# Editing an antibody Fv against the plasminogen PAN domain

The target is the PAN domain of plasminogen from Notamacropus eugenii: ESLENYIKTEGASLSNSQKKQFVASSTEECEALCEKETEFVCRSFEHYNKEQKCVIMSENSKTSSVERKRDVVLFEKRI

The starting Fv, numbered sequentially along each chain: VH: QITLKESGPTLVKPTQTLTLTCTFSGFSLSEPLIQLSWIRQPPGKALEWLALILSNGNAMNNPSLKSRLTVTKDTSKNQVVLTMTNMDPVDTATYYCARYGYYNAFDYWGQGTLVTVSS VL: DIQMTQSPSSLSTSVGDRVTITCRASQGISKQLAWYQQKPGKAPKLLIYEASKLQSGVASRFSGSGSGTDFTFTISSLQPEDVATYFCQQANILPLTFGQGTKLEIK

Co-folded model of the target and the binder:
């Protein structure tokens, strides 16, 4: 359960890709949620530090548009 | 094993500040994705979420009550404290503390404490 | 804020009947919805999380379904001990919000 299996992009978000949202205080909590997900293949997550929020998604930057978004960190699973 | 219990005054006068304490056992607020929450229920009415306290000590308050609420934790005592200022008769409710688990649901609740706000 | 609207507000039916309660969210919440049972003078009890997953120790006659905005809670065969008020709760966005409740009674 290491973030080393993800590609980190600061200041980025995937448009129109969100599947589930959670209250979470850290990117490690977000990673745990993505790894636990069973209703879809979780390929990426975003942590919103200001909002204390995780968004987990089935898309990645190859399948969805990437936007600049302040105070958000995007993580995408390595293949 | 997992228990939560609310304690504090049951009668408060208008304009006074309410302080409630939740004492819990059987889990730690350091656990990932475990948060403790305050929820109230006016007699015969729907539940209203008040606040969450996160493992890092930050609180997320319901915006409808934002400046009135303070939530803090005391890790040495396994306690979370709700302070609510400027109480009014409409704030009469049963106040619960509840654990918000990593399935995004309130899986354990205290028994609740009725707080009556009256002259 | 996400409003949660339950239907019906009250229901009276017979032991053994199938009970259906619905909950509608004012915007999409995926499957991030929980159902609770509350008996008079007691705290709510979690029955179902993530729209359809049964909490440990909860009888199998309880079930849930739905995604997006429309959700259904079902008791397959009503038992006398199921007399209670039932609430849905969205878990997608803060502030967390609850339905107004459905009071279930036996004829």
């Amino acid at each position: 359960e290491s973030l080393e299996n993800y590609i980190k992009t600061e200041g980025a978000s995937l448009s129109n890709s969100q599947k589930k949202q959670f209250v979470a205080s850290s990117t490690e909590e977000c990673e745990a949620l993505c790894e636990k997900e069973t209703e879809f293949v979780c390929r990426s997550f975003e942590h919103y530090n200001k909002e204390q929020k995780c968004v987990i998604m089935s898309e990645n930057s190859k399948t969805s548009s990437v936007e600049r978004k302040r105070d958000v960190v995007l993580f995408e699973k390595r293949i | 094993q997992i228990t939560l219990k609310e304690s504090g005054p049951t009668l408060v006068k208008p304009t006074q500040t309410l302080t409630l304490t939740c004492t819990f056992s059987g889990f730690s607020l350091s656990e990932p994705l475990i948060q403790l929450s305050w929820i109230r229920q006016p007699p015969g009415k729907a539940l209203e979420w008040l606040a969450l306290i996160l493992s890092n000590g930050n609180a997320m308050n319901n915006p409808s009550l934002k400046s009135r609420l303070t939530v803090t934790k005391d890790t040495s005592k396994n306690q979370v404290v709700l302070t609510m200022t400027n109480m009014d008769p409409v704030d009469t409710a049963t106040y619960y503390c509840a654990r918000y688990g990593y399935y995004n649901a309130f899986d354990y609740w205290g028994q609740g404490t009725l707080v009556t706000v009256s002259s | 804020d996400i409003q949660m609207t339950q239907s019906p507000s009250s229901l009276s039916t017979s032991v053994g009947d199938r009970v259906t309660i619905t909950c509608r969210a004012s915007q999409g919440i995926s499957k991030q919805l929980a159902w609770y049972q509350q008996k008079p003078g007691k705290a709510p009890k979690l029955l179902i999380y993530e729209a359809s997953k049964l909490q440990s120790g909860v009888a199998s006659r309880f079930s849930g379904s739905g995604s997006g905005t429309d959700f259904t809670f079902t008791i397959s065969s009503l038992q006398p001990e199921d007399v209670a008020t039932y609430f849905c709760q969205q878990a997608n966005i803060l502030p967390l919000t609850f339905g107004q409740g459905t009071k279930l009674e036996i004829k």

Every structure and outcome here is a computed prediction about the interface, and none has been tested by experiment.

## Step 1: VH A59K

What does a long, positively charged lysine do in place of alanine in CDR-H2?

Result: VH A59K is predicted to be deleterious. Neither version has a reliable pose, so contacts cannot say why. The starting design remains the parent sequence, the best so far, on which the next edit is made.

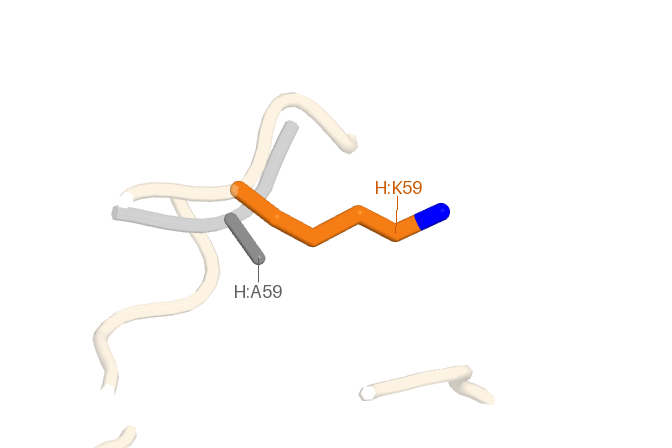
VH A59K, with the old side chain gray and the new one orange; target residues, blue in the close-ups, are too distant to appear here. Only one of the repeated predictions is pictured each time, with dashes for its possible hydrogen bonds; a bond that most other predictions lack is treated as absent in the text.

## Step 2: VH L33F + Q35G

Suppose CDR-H1 gains an aromatic ring and gives up a polar side chain?

Result: VH L33F + Q35G gives a poorer predicted binder. The Fv still cannot be placed with confidence, leaving the cause unknown.

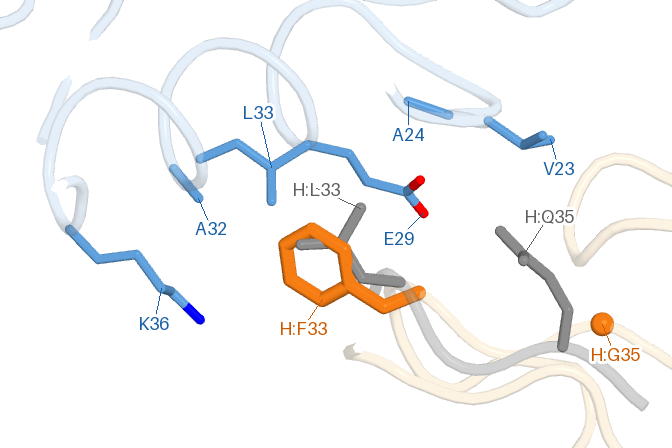
VH L33F + Q35G, with target V23, E29, L33 and K36.

## Step 3: VH L33H + Q35E

How do histidine and an acid fare at the same positions?

Result: VH L33H + Q35E is also predicted to be deleterious, again without a trustworthy pose to interpret.

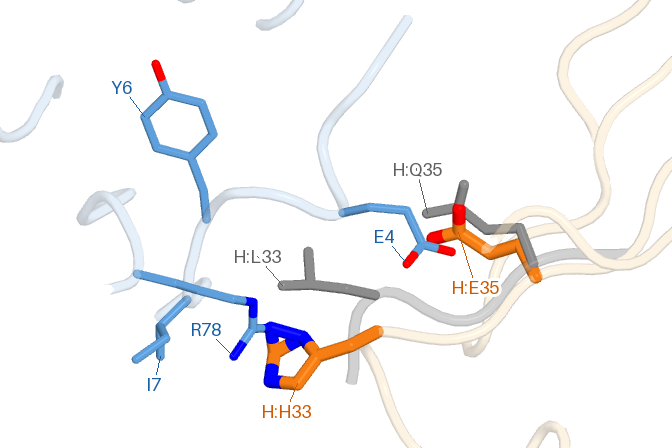
VH L33H + Q35E, with the old binder overlaid on the new pose beside target E4, Y6, I7 and R78.

## Step 4: VH P32L + M60L

What if leucines replace a CDR-H1 proline and a CDR-H2 methionine?

Result: VH P32L + M60L is predicted to be beneficial and enters the parent sequence. A well-defined pose emerges, with VH L32 against target E29 and VH L60 against target Q52. Removing proline may free the loop's backbone, and leucine can rest on the carbon stems of polar side chains. Neither edit can be credited alone.

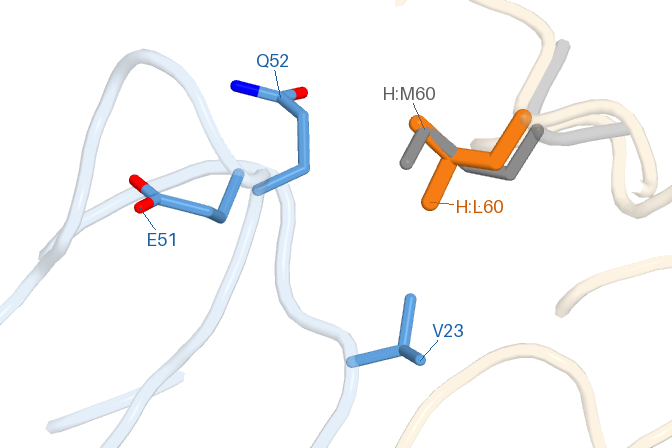
VH M60L, with target V23, E51 and Q52.

## Step 5: VH N104L

Does CDR-H3 prefer an amide or a hydrocarbon of similar size?

Result: With VH N104L, the Fv is a poorer predicted binder. Leucine still meets target F22 but cannot make asparagine's hydrogen bond to the target Q21 backbone. The bond from VH N58 to target Q52 also goes. New bonds from VH Y102 to target K36 and VL N92 to target Q21 apparently fail to compensate.

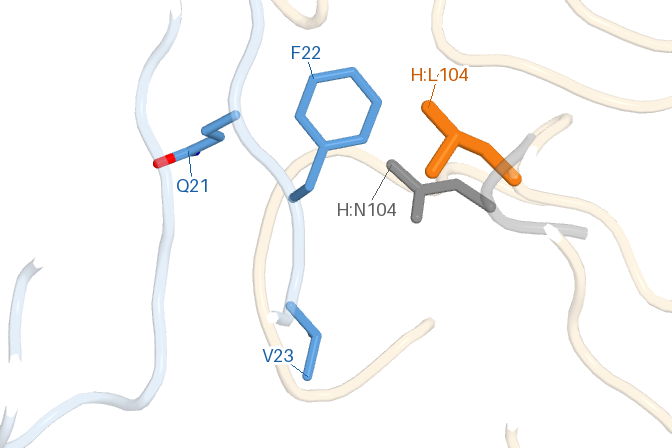
VH N104L, with target Q21, F22 and V23.

## Step 6: VH L32F + L33Y

How does the target's helix receive neighboring aromatic rings in CDR-H1?

Result: VH L32F + L33Y is predicted to be deleterious. VH F32 reaches target A32 and L33 as well as E29. However, VH Y33 only grazes target L33, giving up leucine's packing and backbone hydrogen bond with target E29. CDR-H2 also loses contacts with target V23 and Q52, suggesting that the bulk shifts the fit.

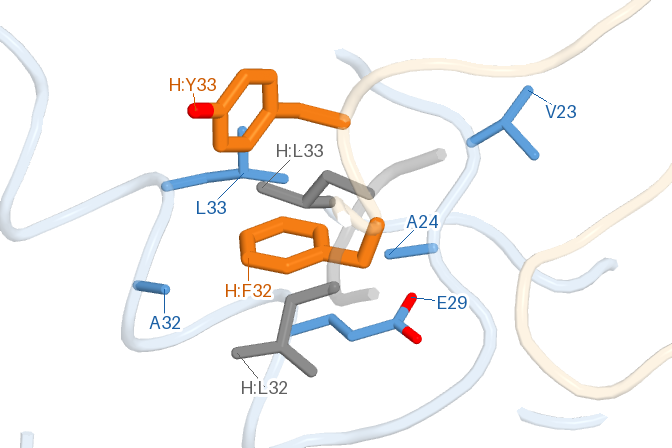
VH L32F + L33Y, with target V23, E29, A32 and L33.

## Step 7: VH L32R + VL I93V

What comes of a positive charge near target E29, together with a shorter CDR-L3 side chain?

Result: The predicted effect of VH L32R + VL I93V is neutral, so the parent sequence stays. Arginine lies against target E29 as leucine does, forming no salt bridge. Valine, like isoleucine, merely brushes target Q21. CDR-H2 loses contacts with target S25 at no evident net cost.

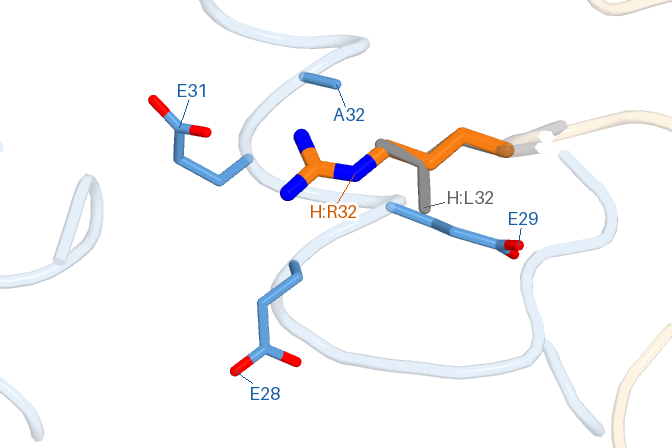
VH L32R, with target E28, E29, E31 and A32.

## Step 8: VL N92L

What happens when an asparagine in CDR-L3 becomes leucine?

Result: VL N92L makes a better predicted binder and is carried forward. Where asparagine hardly reaches target Q21, leucine nestles against it and hydrogen-bonds to it through the backbone. VH L33 also gains contact with target K36. The nonpolar side chain may help seat the loop.

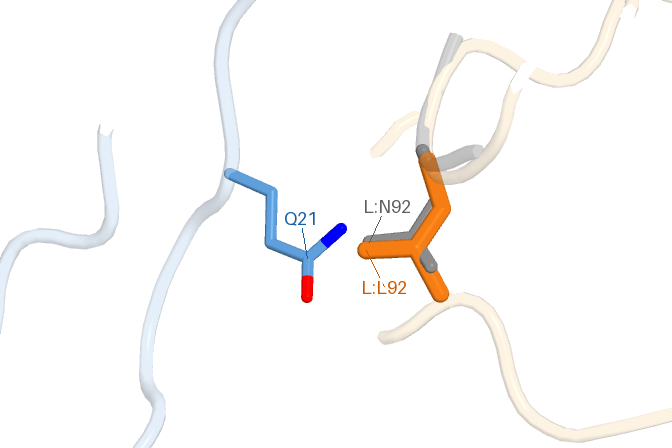
VL N92L, with target Q21.

## Step 9: VH L33F

What does a ring at this CDR-H1 position do on its own?

Result: VH L33F is predicted to be deleterious. Phenylalanine still touches target E29 and L33, but trades target K36 for A32 and loses the backbone bond to E29. Hydrogen bonds from VH Q35 and S55 vanish too. The rigid ring probably fits the helix less well than leucine.

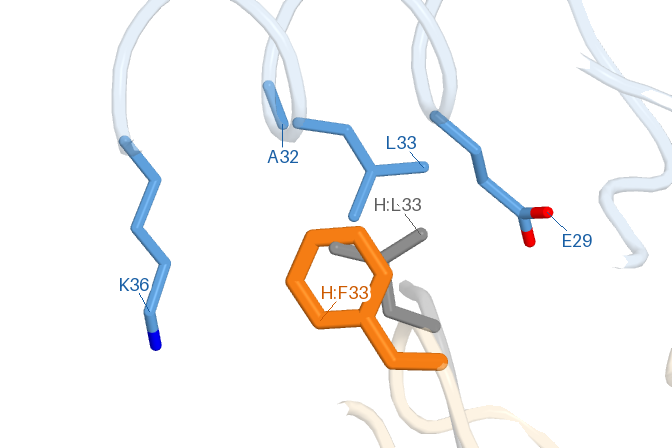
VH L33F, with target E29, A32, L33 and K36.

## Step 10: VH L33V + Q35G

And if the CDR-H1 side chains shrink?

Result: VH L33V + Q35G yields a far poorer predicted binder, with no dependable pose. Valine has less reach toward target E29, L33 and K36, while glycine removes the side chain that touches and hydrogen-bonds to target V23. Either loss, or both, could be responsible.

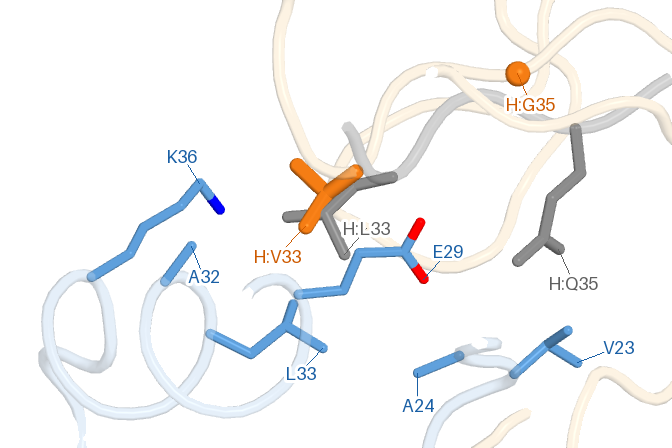
VH L33V + Q35G, with target V23, E29, L33 and K36.

## Step 11: VH L32S

How does a small, polar serine compare with leucine here in CDR-H1?

Result: VH L32S is predicted to be neutral and is not kept. Serine only skims target E29, and some contacts with target V23 and S25 lapse. Taken with the arginine variant, this suggests a tolerant position.

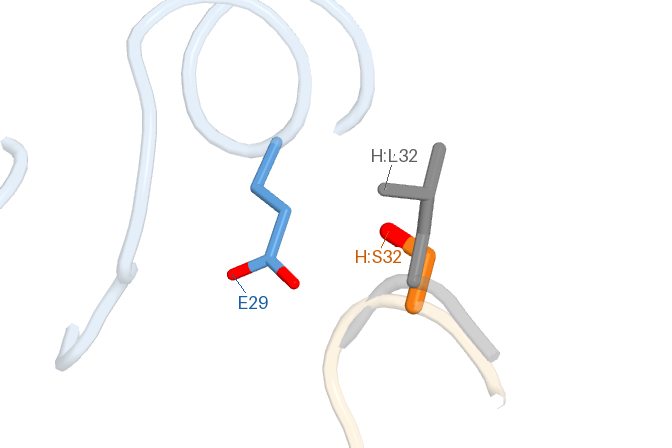
VH L32S, with target E29.

## Step 12: VH N56T + VL L92M

What follows from a branched threonine in CDR-H2 and a flexible methionine in CDR-L3?

Result: VH N56T + VL L92M is predicted to be deleterious. Methionine preserves leucine's contacts with target Q21. Threonine loses asparagine's hydrogen bond to target Q52 and most of its contact with S25, while VH Q35 lets go of target V23. Threonine seems the likelier cause, though it is not tested alone.

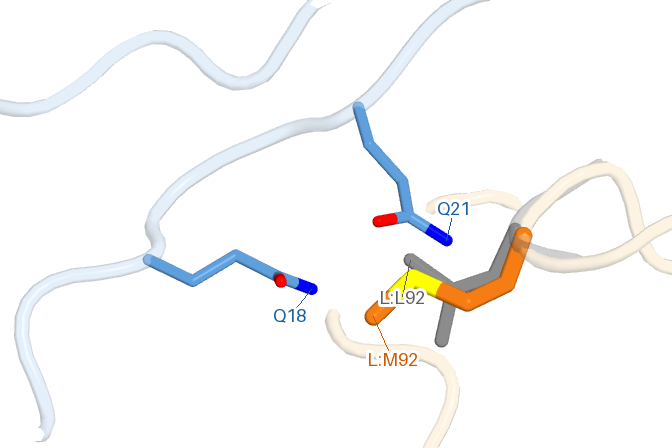
VL L92M, with target Q18 and Q21.

## Step 13: VH Q35M

What if this CDR-H1 side chain keeps its length but loses its amide?

Result: VH Q35M leaves predicted binding about the same, and the parent sequence keeps glutamine. Methionine stays against target V23 without hydrogen-bonding to its backbone, so filling the space may matter more than making that bond.

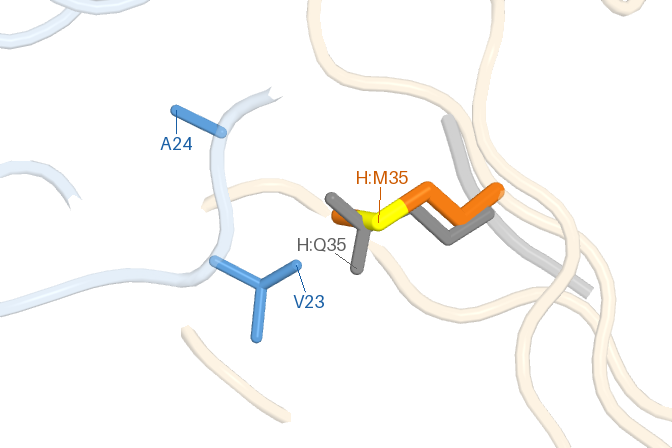
VH Q35M, with target V23 and A24.

## Step 14: VH L32P + L60K

Suppose proline returns to CDR-H1 while lysine enters CDR-H2?

Result: VH L32P + L60K is predicted to be strongly deleterious. The leucines that meet target E29 and Q52 are gone, and the pose becomes uncertain. Proline may constrain its loop, or lysine may be costly to shield from water; this step cannot separate the two.

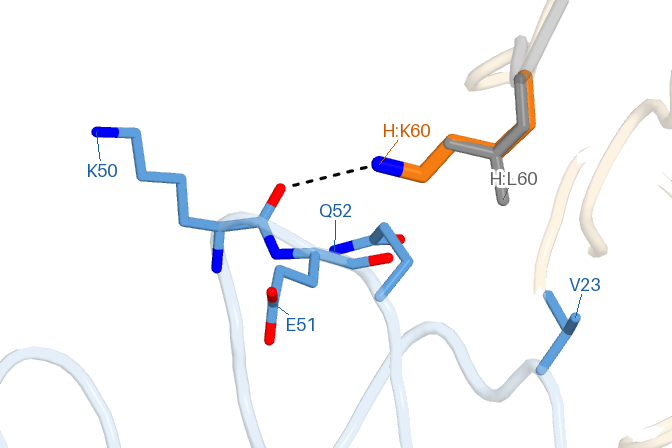
VH L60K, with target V23, K50, E51 and Q52.

## Step 15: VH L60K + VL E50K

How does that same lysine fare alongside a charge reversal in CDR-L2?

Result: A much poorer predicted binder comes from VH L60K + VL E50K, with no reliable placement. In the parent sequence, VL E50 forms a salt bridge with target K20, despite lying near acidic target E39. Lysine would break that bridge and might repel K20. VH L60K appears in this setback and the previous one, however, so it could account for both.

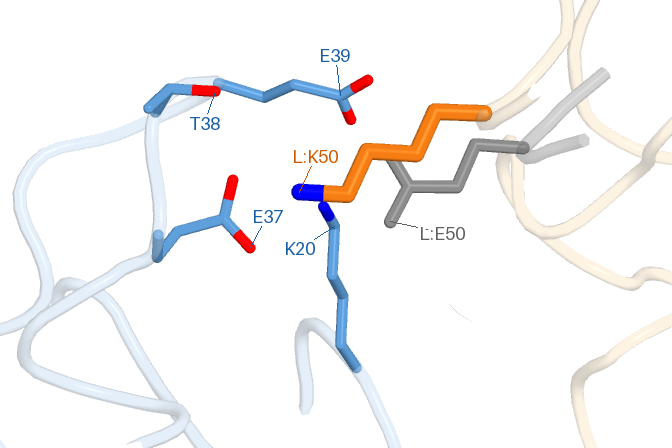
VL E50K, with target K20, E37, T38 and E39.

## Step 16: VH L33G + VL L92N

What happens with glycine in CDR-H1 and the original asparagine in CDR-L3?

Result: VH L33G + VL L92N is predicted to be deleterious. Glycine scarcely contacts the helix, although VH L32 shifts onto target A32, L33 and K36. VL N92 retains the backbone bond to target Q21 but loses the packing. Both edits plausibly contribute.

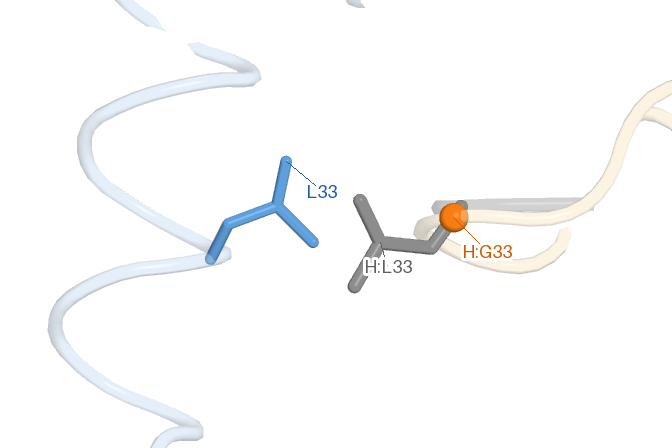
VH L33G, with the old binder overlaid on the new pose beside target L33.

## Step 17: VH S55N + VL L96W

What do an amide in CDR-H2 and a tryptophan in CDR-L3 do together?

Result: VH S55N + VL L96W gives a far better predicted binder, which becomes the parent sequence. Tryptophan reaches target V23, whereas leucine has no lasting target contact. VH N55 gives up serine's hydrogen bonds to target S25 and E29, but the VH N56 backbone gains one to S25. VH L33 loses its backbone bond to target E29, and VH Q35 and L54 stop packing against target V23. Covering that hydrophobic valine with a broad ring may outweigh these losses, though neither edit is isolated.

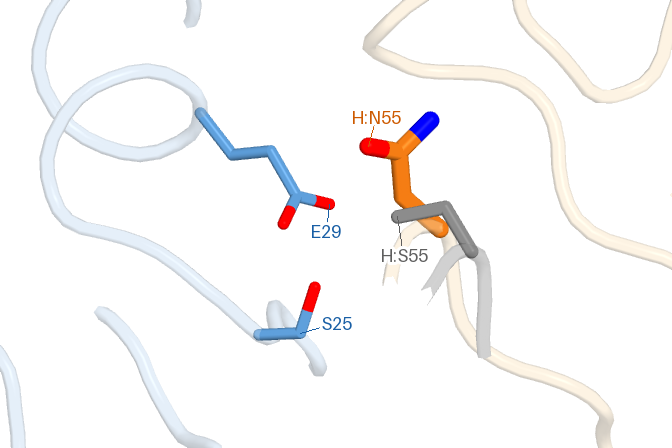
VH S55N, with target S25 and E29.

## Step 18: VH N56H + N104S

What if histidine and serine replace asparagines in CDR-H2 and CDR-H3?

Result: VH N56H + N104S is predicted to be highly deleterious. Histidine leaves target S25 to hydrogen-bond with Q52, which loses its contact with VH L60. Serine misses the bond to the target Q21 backbone and only brushes F22. Asparagine's size and polarity probably suit one or both sites better.

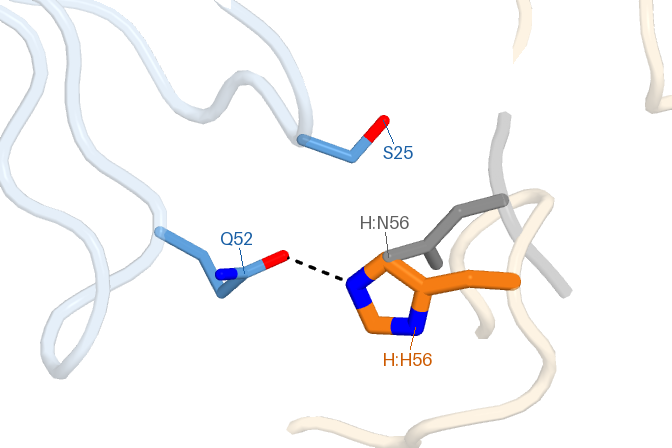
VH N56H, with target S25 and Q52.

## The resulting design

The best design carries VH P32L + S55N + M60L and VL N92L + L96W. It is a far better predicted binder than the start, with a confidently modelled interface: VH: QITLKESGPTLVKPTQTLTLTCTFSGFSLSELLIQLSWIRQPPGKALEWLALILNNGNALNNPSLKSRLTVTKDTSKNQVVLTMTNMDPVDTATYYCARYGYYNAFDYWGQGTLVTVSS VL: DIQMTQSPSSLSTSVGDRVTITCRASQGISKQLAWYQQKPGKAPKLLIYEASKLQSGVASRFSGSGSGTDFTFTISSLQPEDVATYFCQQALILPWTFGQGTKLEIK

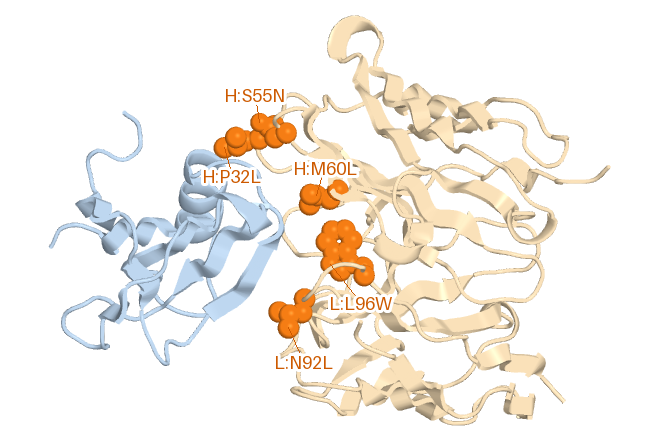
The final complex, with the target pale blue, the binder pale orange and side chains that differ from the start as orange spheres.

## What does this target want from a binder?

Along the target's strands, the predictions favor nonpolar cover: VL W96, VL L94 and VH L52 around target V23, VL L92 against target Q21, and VH L54 and L60 against target Q52. On the helix they favor leucine at VH 33, supported by VH Y102 at target K36.

They also favor keeping amides at VH N104 and VL Q32, which bond to the target Q21 backbone, and asparagine at VH 56 beside target S25. VL E50 and K53 supply opposite charges for target K20 and E39, respectively.

There is some latitude, since VH 32 accepts serine or arginine and VH 35 accepts methionine. The predictions disfavor phenylalanine at VH 33 and leucine at VH 104. On the evidence of paired edits only, they also argue against other rings or smaller residues at VH 33, proline at VH 32, glycine at VH 35, threonine or histidine at VH 56, and lysine at VH 60 or VL 50.